# Side-chain chemistry at a nanobody interface with a DUF4288 protein

A surface that mixes hydrophobic and charged groups poses a chemical problem: a binder must cover the former without stranding the latter away from water. The site examined here, on a DUF4288 domain-containing protein from Bacteroidota, placed aliphatic and aromatic side chains beside acidic ones, across strands, loops and helical turns. All structures and binding effects below were computed, not measured.

Target sequence: MKKITLYEFESPNIKISMKVYFNDRNELIFDGYDIGKTVNELMGDSDYEYQYTIQFEEAKKIANLFNVNIDEKIAFLKEIKSRFNENDAYSKFGRFMRENNIEFESFTWS

Starting nanobody (VHH, 126 residues): QVQLVESGGGSVQAGGSLRLSCAASGNTFSLYISGWFRQAPGKEREGVAALIRDDGKTYYADSVKGRFTVSLDNAKNTVYLQMNSLKPEDTALYYCAALKAPHLSQFLLGLGIDYWGQGTQVTVSA

Computed backbone of the complex, before any changes:
């Protein structure tokens, strides 16, 4: 399965990576993670992961809103990238889904 | 555009309590993380507490864990910092801060913060 990078950022103190893809269960995954050295020193030791899981039927609603064919998965993922490609892509995508009544599960892992 | 205004600072004896308020106005729907920083004289500004607005999860600096509580009242667009069992080393200028992105490490480091308040002074005497 091909992952499309929405946003990447790297500095001495933090690395940010956000990607979208379909998993083996045909679910749309928005997967983001941050690695921060100072978090380990100040707040405890962990990478920070934040994720949306969207069932295929809900992902079809998104594709319809974008006027793209969900069966063209790479084109659909690239359309997500064209709209959600900045530092705040995760929060913007979540807001977009809520405003359009798209059901999803969200998880944070620290 | 978001504006953050702190209130509730003051002087208190060690062991006392204070509650800080941070009233937010403007496009607060864009905010993902809210929280508090502090800066004591001669020290760098440090993260104190953070709250993820979507799920209410909270994070604290080790030095305040168990004593301070951050909370959000969505109806009032106000973030609170309840400070209990205050110590002289808690004396600082306290700032409200907010970030539009989910990057907790970025928030806690004070990097790329989208909005800052002006600060409210907390002084804890022995």
């Amino acid at each position: 399965m091909k992952k499309i990078t929405l946003y990447e950022f790297e500095s001495p103190n933090i690395k940010i990576s956000m990607k979208v893809y379909f998993n083996d269960r045909n679910e749309l995954i928005f997967d983001g993670y941050d690695i921060g050295k100072t978090v380990n020193e100040l707040m405890g030791d962990s990478d920070y992961e934040y994720q949306y899981t969207i069932q295929f039927e809900e992902a079809k609603k998104i594709a319809n809103l974008f006027n793209v064919n969900i069966d063209e998965k790479i084109a659909f993922l690239k359309e997500i990238k064209s709209r959600f490609n900045e530092n705040d892509a995760y929060s913007k995508f979540g807001r977009f889904m809520r405003e359009n009544n798209i059901e999803f599960e969200s998880f944070t892992w620290s | 555009q978001v504006q953050l205004v702190e209130s509730g600072g003051g002087s208190v004896q060690a062991g006392g309590s204070l509650r800080l308020s941070c009233a937010a106005s403007g496009n607060t729907f864009s905010l993902y993380i809210s929280g508090w920083f502090r800066q004591a004289p001669g020290k760098e500004r440090e993260g104190v507490a953070a709250l993820i607005r979507d799920d209410g999860k909270t994070y604290y600096a080790d030095s305040v864990k168990g004593r301070f509580t951050v909370s959000l009242d969505n109806a009032k667009n106000t973030v609170y910092l309840q400070m209990n069992s205050l110590k002289p080393e808690d004396t600082a200028l306290y700032y409200c801060a907010a970030l539009k992105a989910p990057h907790l490490s970025q928030f806690l480091l004070g990097l790329g913060i989208d909005y800052w308040g002006q600060g409210t002074q907390v002084t804890v005497s022995a």

Numbering is sequential along each chain and follows no antibody scheme. A script chose the mutations, all in the binder, and each variant was compared with the parent sequence, the best design up to that point.

## 1. Y59R + A101T

Binder Tyr59, in CDR2, grazed target Met43, Tyr48 and Ser110, while Ala101, in CDR3, rested against target Asn87 and Asp88. Y59R + A101T appeared to improve predicted binding and became the parent sequence.

Arg59 hydrogen-bonded to target Ser110, Thr101 stayed against Asp88, and binder Ile52 gained contact with target Tyr48. Arginine's long reach and hydrogen-bond donors may have suited this polar edge, but neither mutation was tested alone.

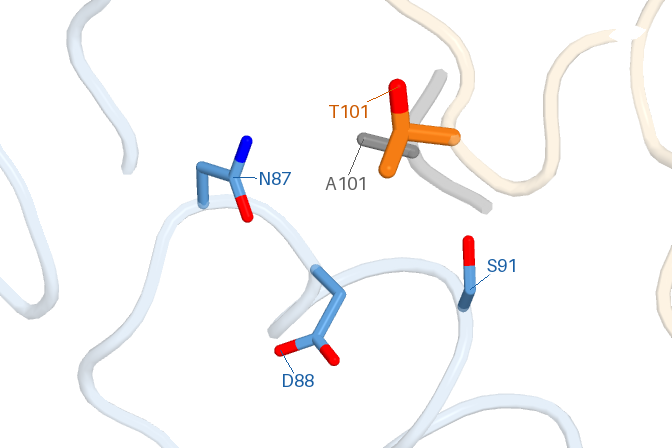
A101T beside target Asn87, Asp88 and Ser91, with the old side chain in gray, the new one in orange and target residues in blue. Only one of the repeated predictions is pictured each time, with dashes for its possible hydrogen bonds; only those that persist from model to model count as bonds in the text.

## 2. P102N + L111E

In CDR3, Pro102 lay against target Tyr50 and Tyr90, and Leu111 only brushed target Asn13. In the calculations, P102N + L111E appeared roughly neutral for binding and was not retained.

Asn102 kept both tyrosine contacts and Glu111 hydrogen-bonded to Asn13, but binder His103 lost its hydrogen bond to Tyr50. The gain and loss may have cancelled.

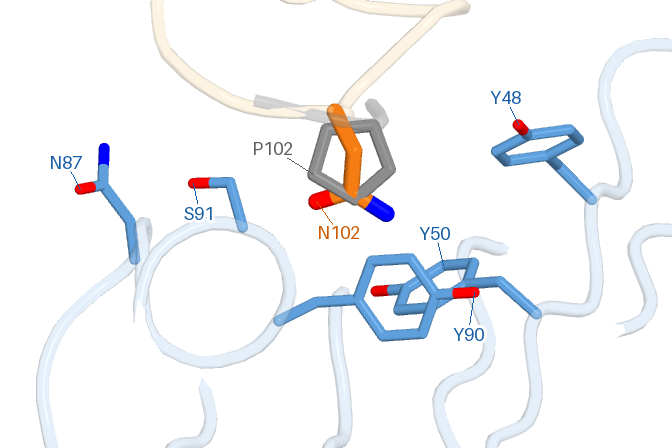
P102N with target Tyr48, Tyr50, Asn87, Tyr90 and Ser91.

## 3. K100Y

Lys100, in CDR3, hydrogen-bonded through its backbone to target Ser91. Evaluation of K100Y suggested poorer predicted binding, and lysine stayed.

Tyr100 preserved that bond, leaned on target Asp88 and Ser91, and added a hydrogen bond to Asp88. These extra contacts did not explain the decline. A flexible, positive side chain may simply have suited this acidic neighborhood better than a neutral ring.

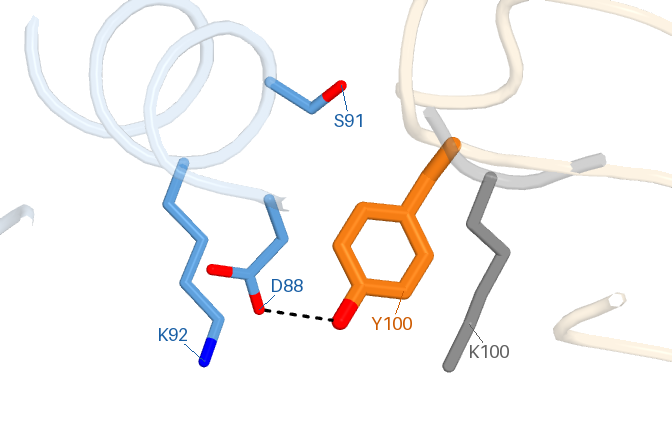
K100Y with target Asp88, Ser91 and Lys92.

## 4. K57H + H103E

Lys57, in CDR2, hydrogen-bonded to both the backbone and side chain of target Thr108. His103, in CDR3, nestled against target Ile16, Met18 and Asp34, with hydrogen bonds to Asp34, Tyr50 and the Asn87 backbone. K57H + H103E was predicted to weaken binding greatly and was discarded.

No reliable binding geometry emerged. Glutamate would have brought a negative charge into a partly hydrophobic pocket beside Asp34, a plausible cause, although the shorter His57 might also have failed to reach Thr108.

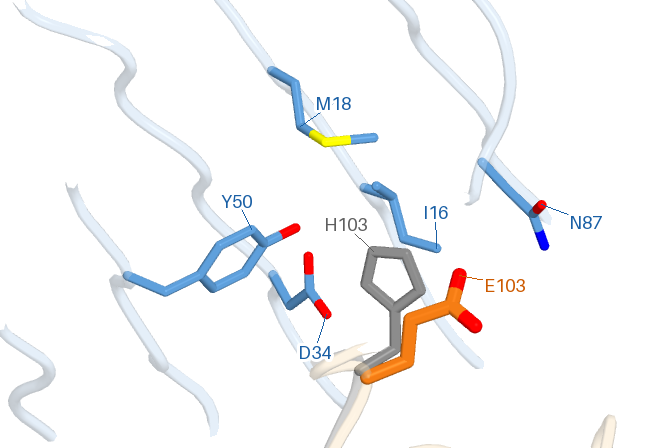
H103E, laid onto the earlier design's pose, with target Ile16, Met18, Asp34, Tyr50 and Asn87.

## 5. L108F

Binder Leu108, in CDR3, touched Met43 in a target loop. Against the parent sequence, the L108F variant lost on predicted affinity and was set aside.

Phe108 met target Leu42 instead. Both partners were hydrophobic, so the rigid ring perhaps fitted this loop less well than leucine, at least in this pose.

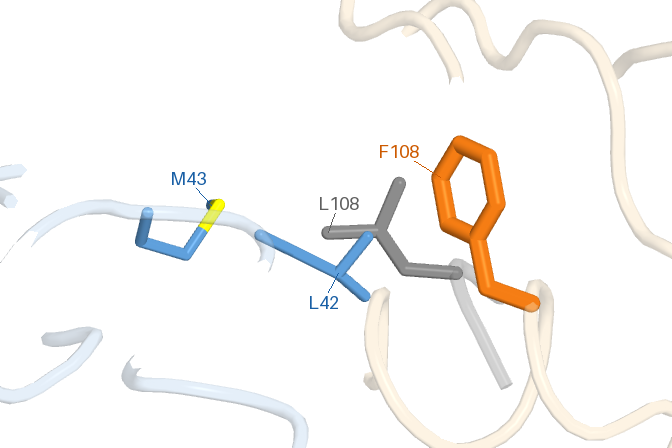
L108F with target Leu42 and Met43.

## 6. Y32Q + K57L + T101Q + H103E

Binder Tyr32, in CDR1, skimmed target Ser91. Lys57 bonded to target Thr108, Thr101 abutted target Asp88, and His103 filled its pocket by target Asp34. The four mutations appeared to impair predicted binding severely, and none was kept.

The complex could not be modelled with confidence. As in variant 4, Lys57 and His103 were replaced together, so their contributions remained inseparable. Leucine could not supply lysine's hydrogen bonds, and Glu103 would again have faced Asp34.

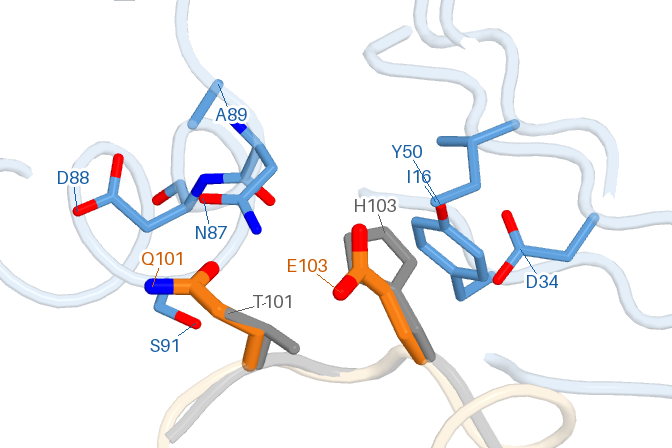
H103E and T101Q, laid onto the earlier design's pose, with target residues including Ile16, Asp34, Tyr50, Asn87 and Asp88.

## 7. P102D + L111K

Binder Pro102 still sat against target Tyr50 and Tyr90, with Leu111 at the fringe of target Asn13. In the calculations, P102D + L111K appeared to compromise binding badly and was rejected.

No dependable pose was found. Since similarly sized asparagine had been tolerated at 102, burying a charge against the tyrosines may have been costly. An effect of Lys111 could not be excluded.

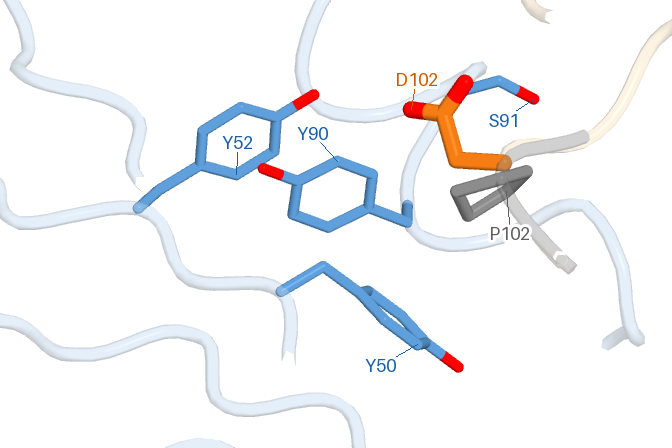
P102D with target Tyr50, Tyr52, Tyr90 and Ser91.

## 8. Y32F + P102N + Q106L + L108F

Binder Tyr32 made marginal contact with target Ser91. In CDR3, Pro102 touched target Tyr50 and Tyr90, Gln106 touched target Ile14, and Leu108 touched target Met43. Evaluation of the combination suggested better predicted binding, and all four mutations entered the parent sequence.

The pose shifted. Phe32 settled against Tyr90 and Ser91, Asn102 kept both tyrosines and added a backbone hydrogen bond to target Tyr48, Leu106 lay on Ile14, and Phe108 had no persistent partner. Binder Ile52 left Tyr48, and the hydrogen bonds from binder Asp55 to target Thr108 and from His103 to Tyr50 disappeared.

More hydrophobic side chains at 32 and 106 plausibly matched their partners better, though no mutation could be credited individually. L108F, unfavorable alone, may merely have been carried along.

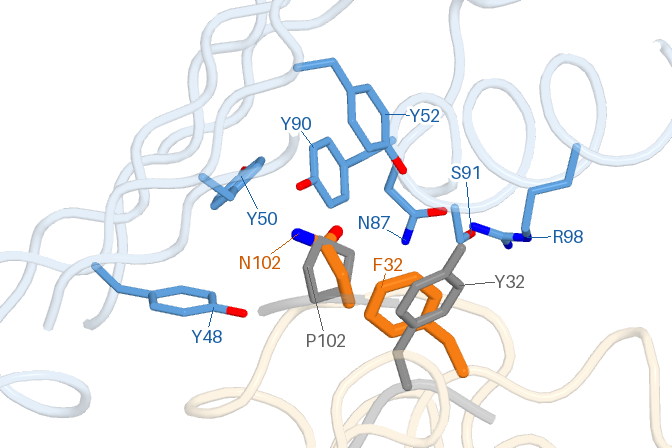
P102N and Y32F with target residues including Tyr48, Tyr50, Tyr90, Ser91 and Arg98.

## 9. L109G

Leu109, in CDR3, rested on target Thr38. L109G left predicted binding essentially unchanged, so leucine remained.

Gly109 made no lasting contact, while binder Ser105 gained one with target Ile14. The leucine contact was probably peripheral, or its loss was offset by this adjustment.

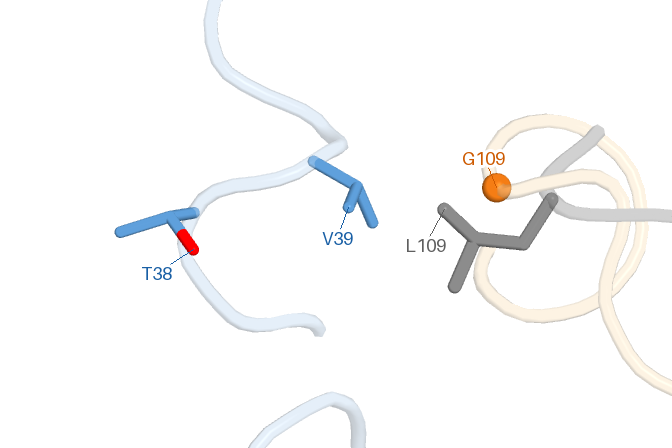
L109G with target Thr38 and Val39.

## 10. D54G + S105I

Asp54, in CDR2, formed a salt bridge with Arg98 on a target helix, and Ser105, in CDR3, touched target Val39. Against the parent sequence, the D54G + S105I variant lost heavily on predicted affinity and was dropped.

Its placement on the target was uncertain. Glycine necessarily removed the salt bridge and may have loosened CDR2, but this pair alone could not distinguish those effects from the added bulk at 105.

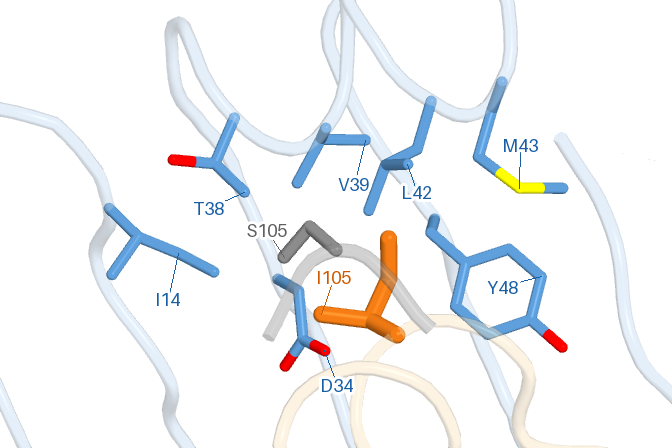
S105I with target residues including Ile14, Asp34, Val39, Met43 and Tyr48.

## 11. S105I + L111E

Binder Ser105 again started beside target Val39, while Leu111 had no stable partner. S105I + L111E appeared to improve predicted binding and became the parent sequence.

Ile105 lay against target Ile14 and Asp34, and Glu111 hydrogen-bonded to target Asn13. Binder Ser30 gained a backbone hydrogen bond to target Arg95, and His103 gained contact with target Asn87. Isoleucine may have covered the strand surface more fully than serine, although the gain belonged to the pair. Its acceptance here pointed to D54G as the likelier liability in variant 10.

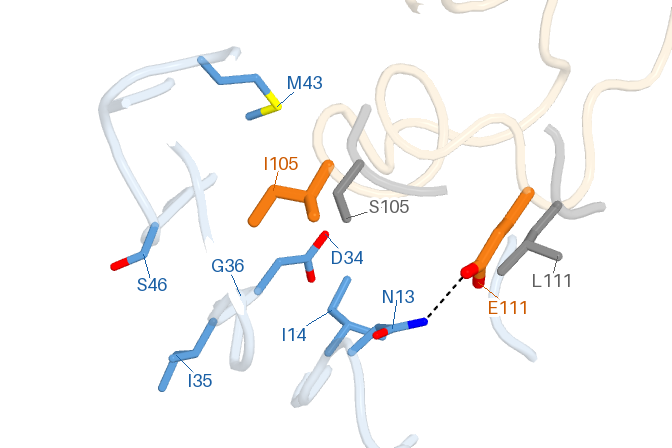
S105I and L111E with target residues including Asn13, Ile14, Asp34 and Gly36.

## 12. F29W + N102G

Phe29, in CDR1, grazed target Arg95, and binder Asn102 lay against target Tyr50 and Tyr90. In the calculations, F29W + N102G appeared to compromise binding severely and was not kept.

Trp29 found no consistent partner, and Gly102 exchanged the tyrosine contacts for a backbone hydrogen bond to target Ser91. Binder Thr101 left target Asn87 for contact with Lys92 and a hydrogen bond to Asp88, while Arg59 reached target Tyr48. The bonds from binder Lys100 to Ser91 and from His103 to the Asn87 backbone were lost. Glycine may have let CDR3 slip, though Trp29 could have contributed.

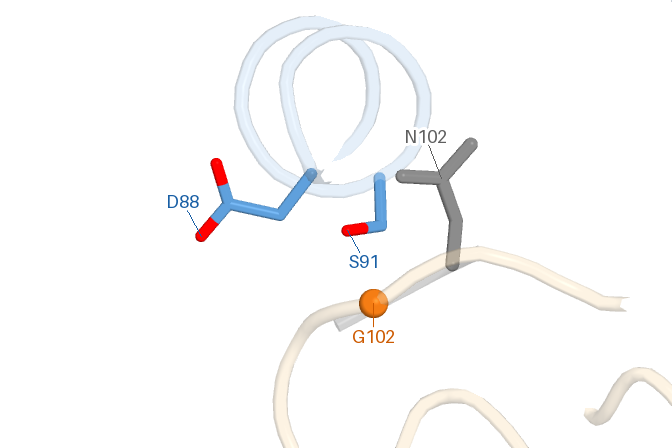
N102G, with the old binder laid onto the new pose, beside target Asp88 and Ser91.

## 13. I52K + N102K

Ile52, in CDR2, was back against target Tyr48, and binder Asn102 touched target Tyr50 and Tyr90. Evaluation of I52K + N102K suggested much poorer predicted binding, and the parent sequence stood.

No trustworthy complex resulted. Both lysines would have placed charges on an aromatic surface, possibly at a high cost in lost hydration. Either could have been responsible.

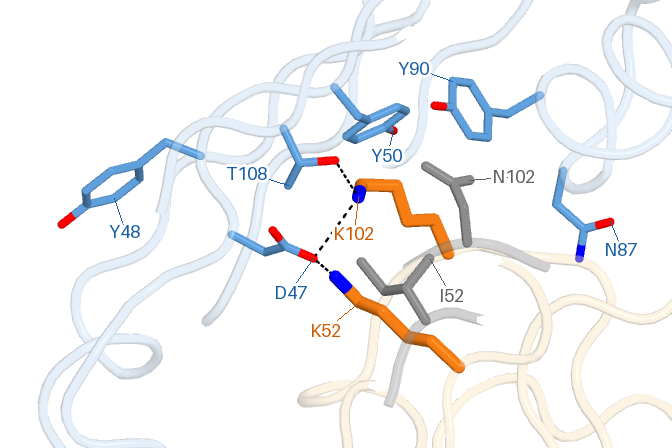
N102K and I52K with target residues including Asp47, Tyr48, Tyr50 and Tyr90.

## 14. T101E

Binder Thr101 sat against target Asn87 and Asp88. T101E was predicted to weaken binding sharply and was discarded.

Glu101 still touched Asp88, bringing two negative charges close together. The backbone hydrogen bonds from binder Ser30 to target Arg95 and from Lys100 to target Ser91 vanished. Repulsion was the likely cause, consistent with the tolerance of small, neutral alanine and threonine here.

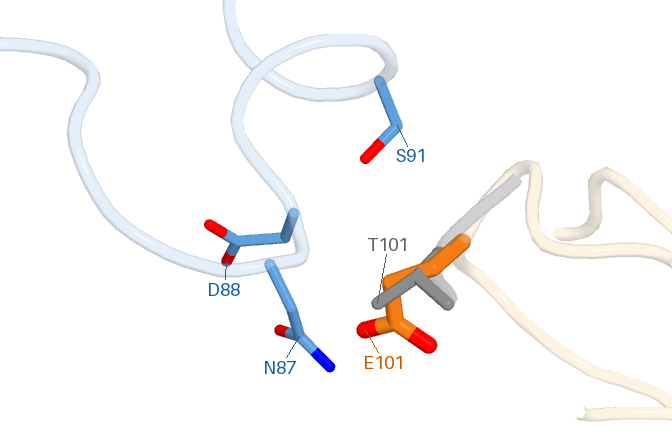
T101E with target Asn87, Asp88 and Ser91.

## 15. K100R

Binder Lys100 held target Ser91 through its backbone. Against the parent sequence, the K100R variant roughly tied on predicted affinity and was not adopted.

Arg100 kept that bond. Binder Arg59 gained a salt bridge with target Asp45, Ile105 and Leu109 reached target Val39, and Ser30 lost its bond to target Arg95. Together with K100Y, this suggested that either flexible, positive side chain would serve.

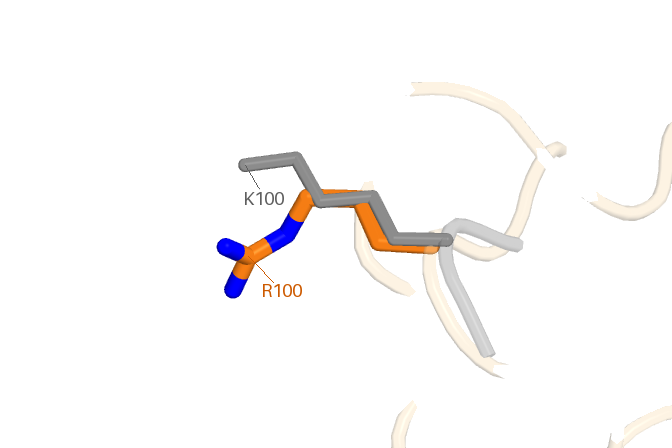
K100R, with no target residue near enough to be drawn.

## 16. L104I

Leu104, in CDR3, lay against target Tyr48. L104I appeared to improve predicted binding and was carried forward.

Ile104 kept the same partner, and binder Ser30 lost its bond to target Arg95, so the contacts offered no clear explanation. Branching nearer the backbone may have stiffened the loop or fitted the ring more closely.

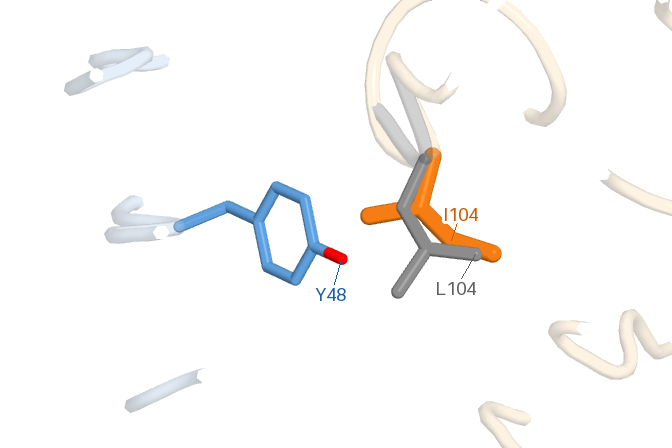
L104I with target Tyr48.

## 17. I104N

Binder Ile104 covered target Tyr48. In the calculations, I104N appeared to compromise binding, and isoleucine was retained.

Asn104 still touched Tyr48, and binder Asn102 regained a backbone hydrogen bond to that residue. This evidently did not compensate, probably because a polar amide suited the aromatic surface less well than a hydrocarbon side chain.

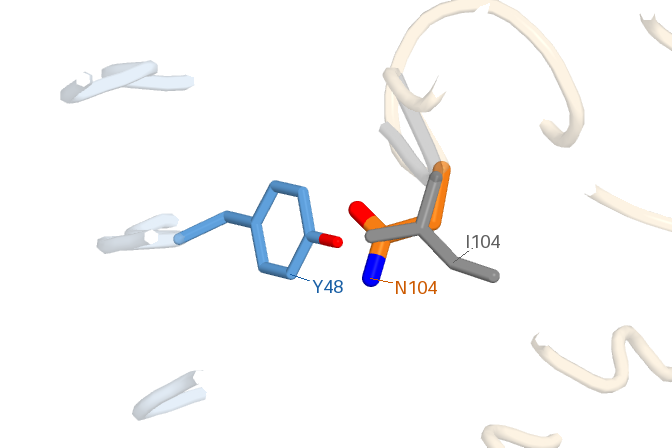
I104N with target Tyr48.

## The resulting design

Variant 16 was the best overall, with far better predicted binding than the start and a confidently modelled interface. It carried Y32F + Y59R + A101T + P102N + L104I + S105I + Q106L + L108F + L111E.

Final sequence: QVQLVESGGGSVQAGGSLRLSCAASGNTFSLFISGWFRQAPGKEREGVAALIRDDGKTRYADSVKGRFTVSLDNAKNTVYLQMNSLKPEDTALYYCAALKTNHIILFFLGEGIDYWGQGTQVTVSA

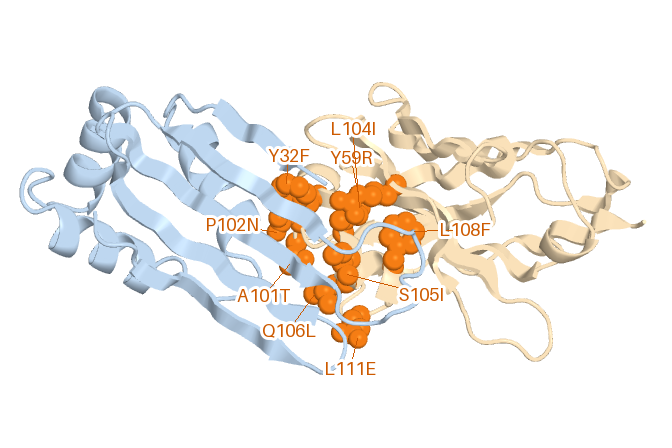
The whole final complex, with the target in pale blue, the binder in pale orange and side chains that differ from the start as orange spheres.

## What the predictions favored

CDR3 carried most of the interface. The predictions favored branched hydrophobic side chains there: binder Ile104 on target Tyr48, Ile105 across target Ile14, Asp34, Gly36, Asp47 and Tyr48, and Leu106 on target Ile14 and Ile16. Of these, only position 104 was tested alone. Binder His103 remained hydrogen-bonded to target Asp34 and the Asn87 backbone. Position 102 accepted compact, neutral proline or asparagine against target Tyr50 and Tyr90, position 101 suited a small neutral residue, and position 100 suited lysine or arginine.

Around this core, binder Phe32 and Ile52 covered target Tyr90 and Tyr48, respectively. Binder Asp54 paired with target Arg98, Lys57 with target Thr108, and Arg59 with target Asp45 and Ser110, while framework Asp62 and Lys65 bonded to the target backbone at Leu42 and Met43. Binder position 109 seemed permissive, and the bond from Glu111 to target Asn13 did not persist in the final model.

The clearest things to avoid were a negative charge at binder position 101, a polar residue at 104 and tyrosine at 100; phenylalanine at 108 was also unfavorable alone. Combined mutations argued, less directly, against glutamate at 103, charge or glycine at 102, lysine at 52, and removal of Asp54 or Lys57.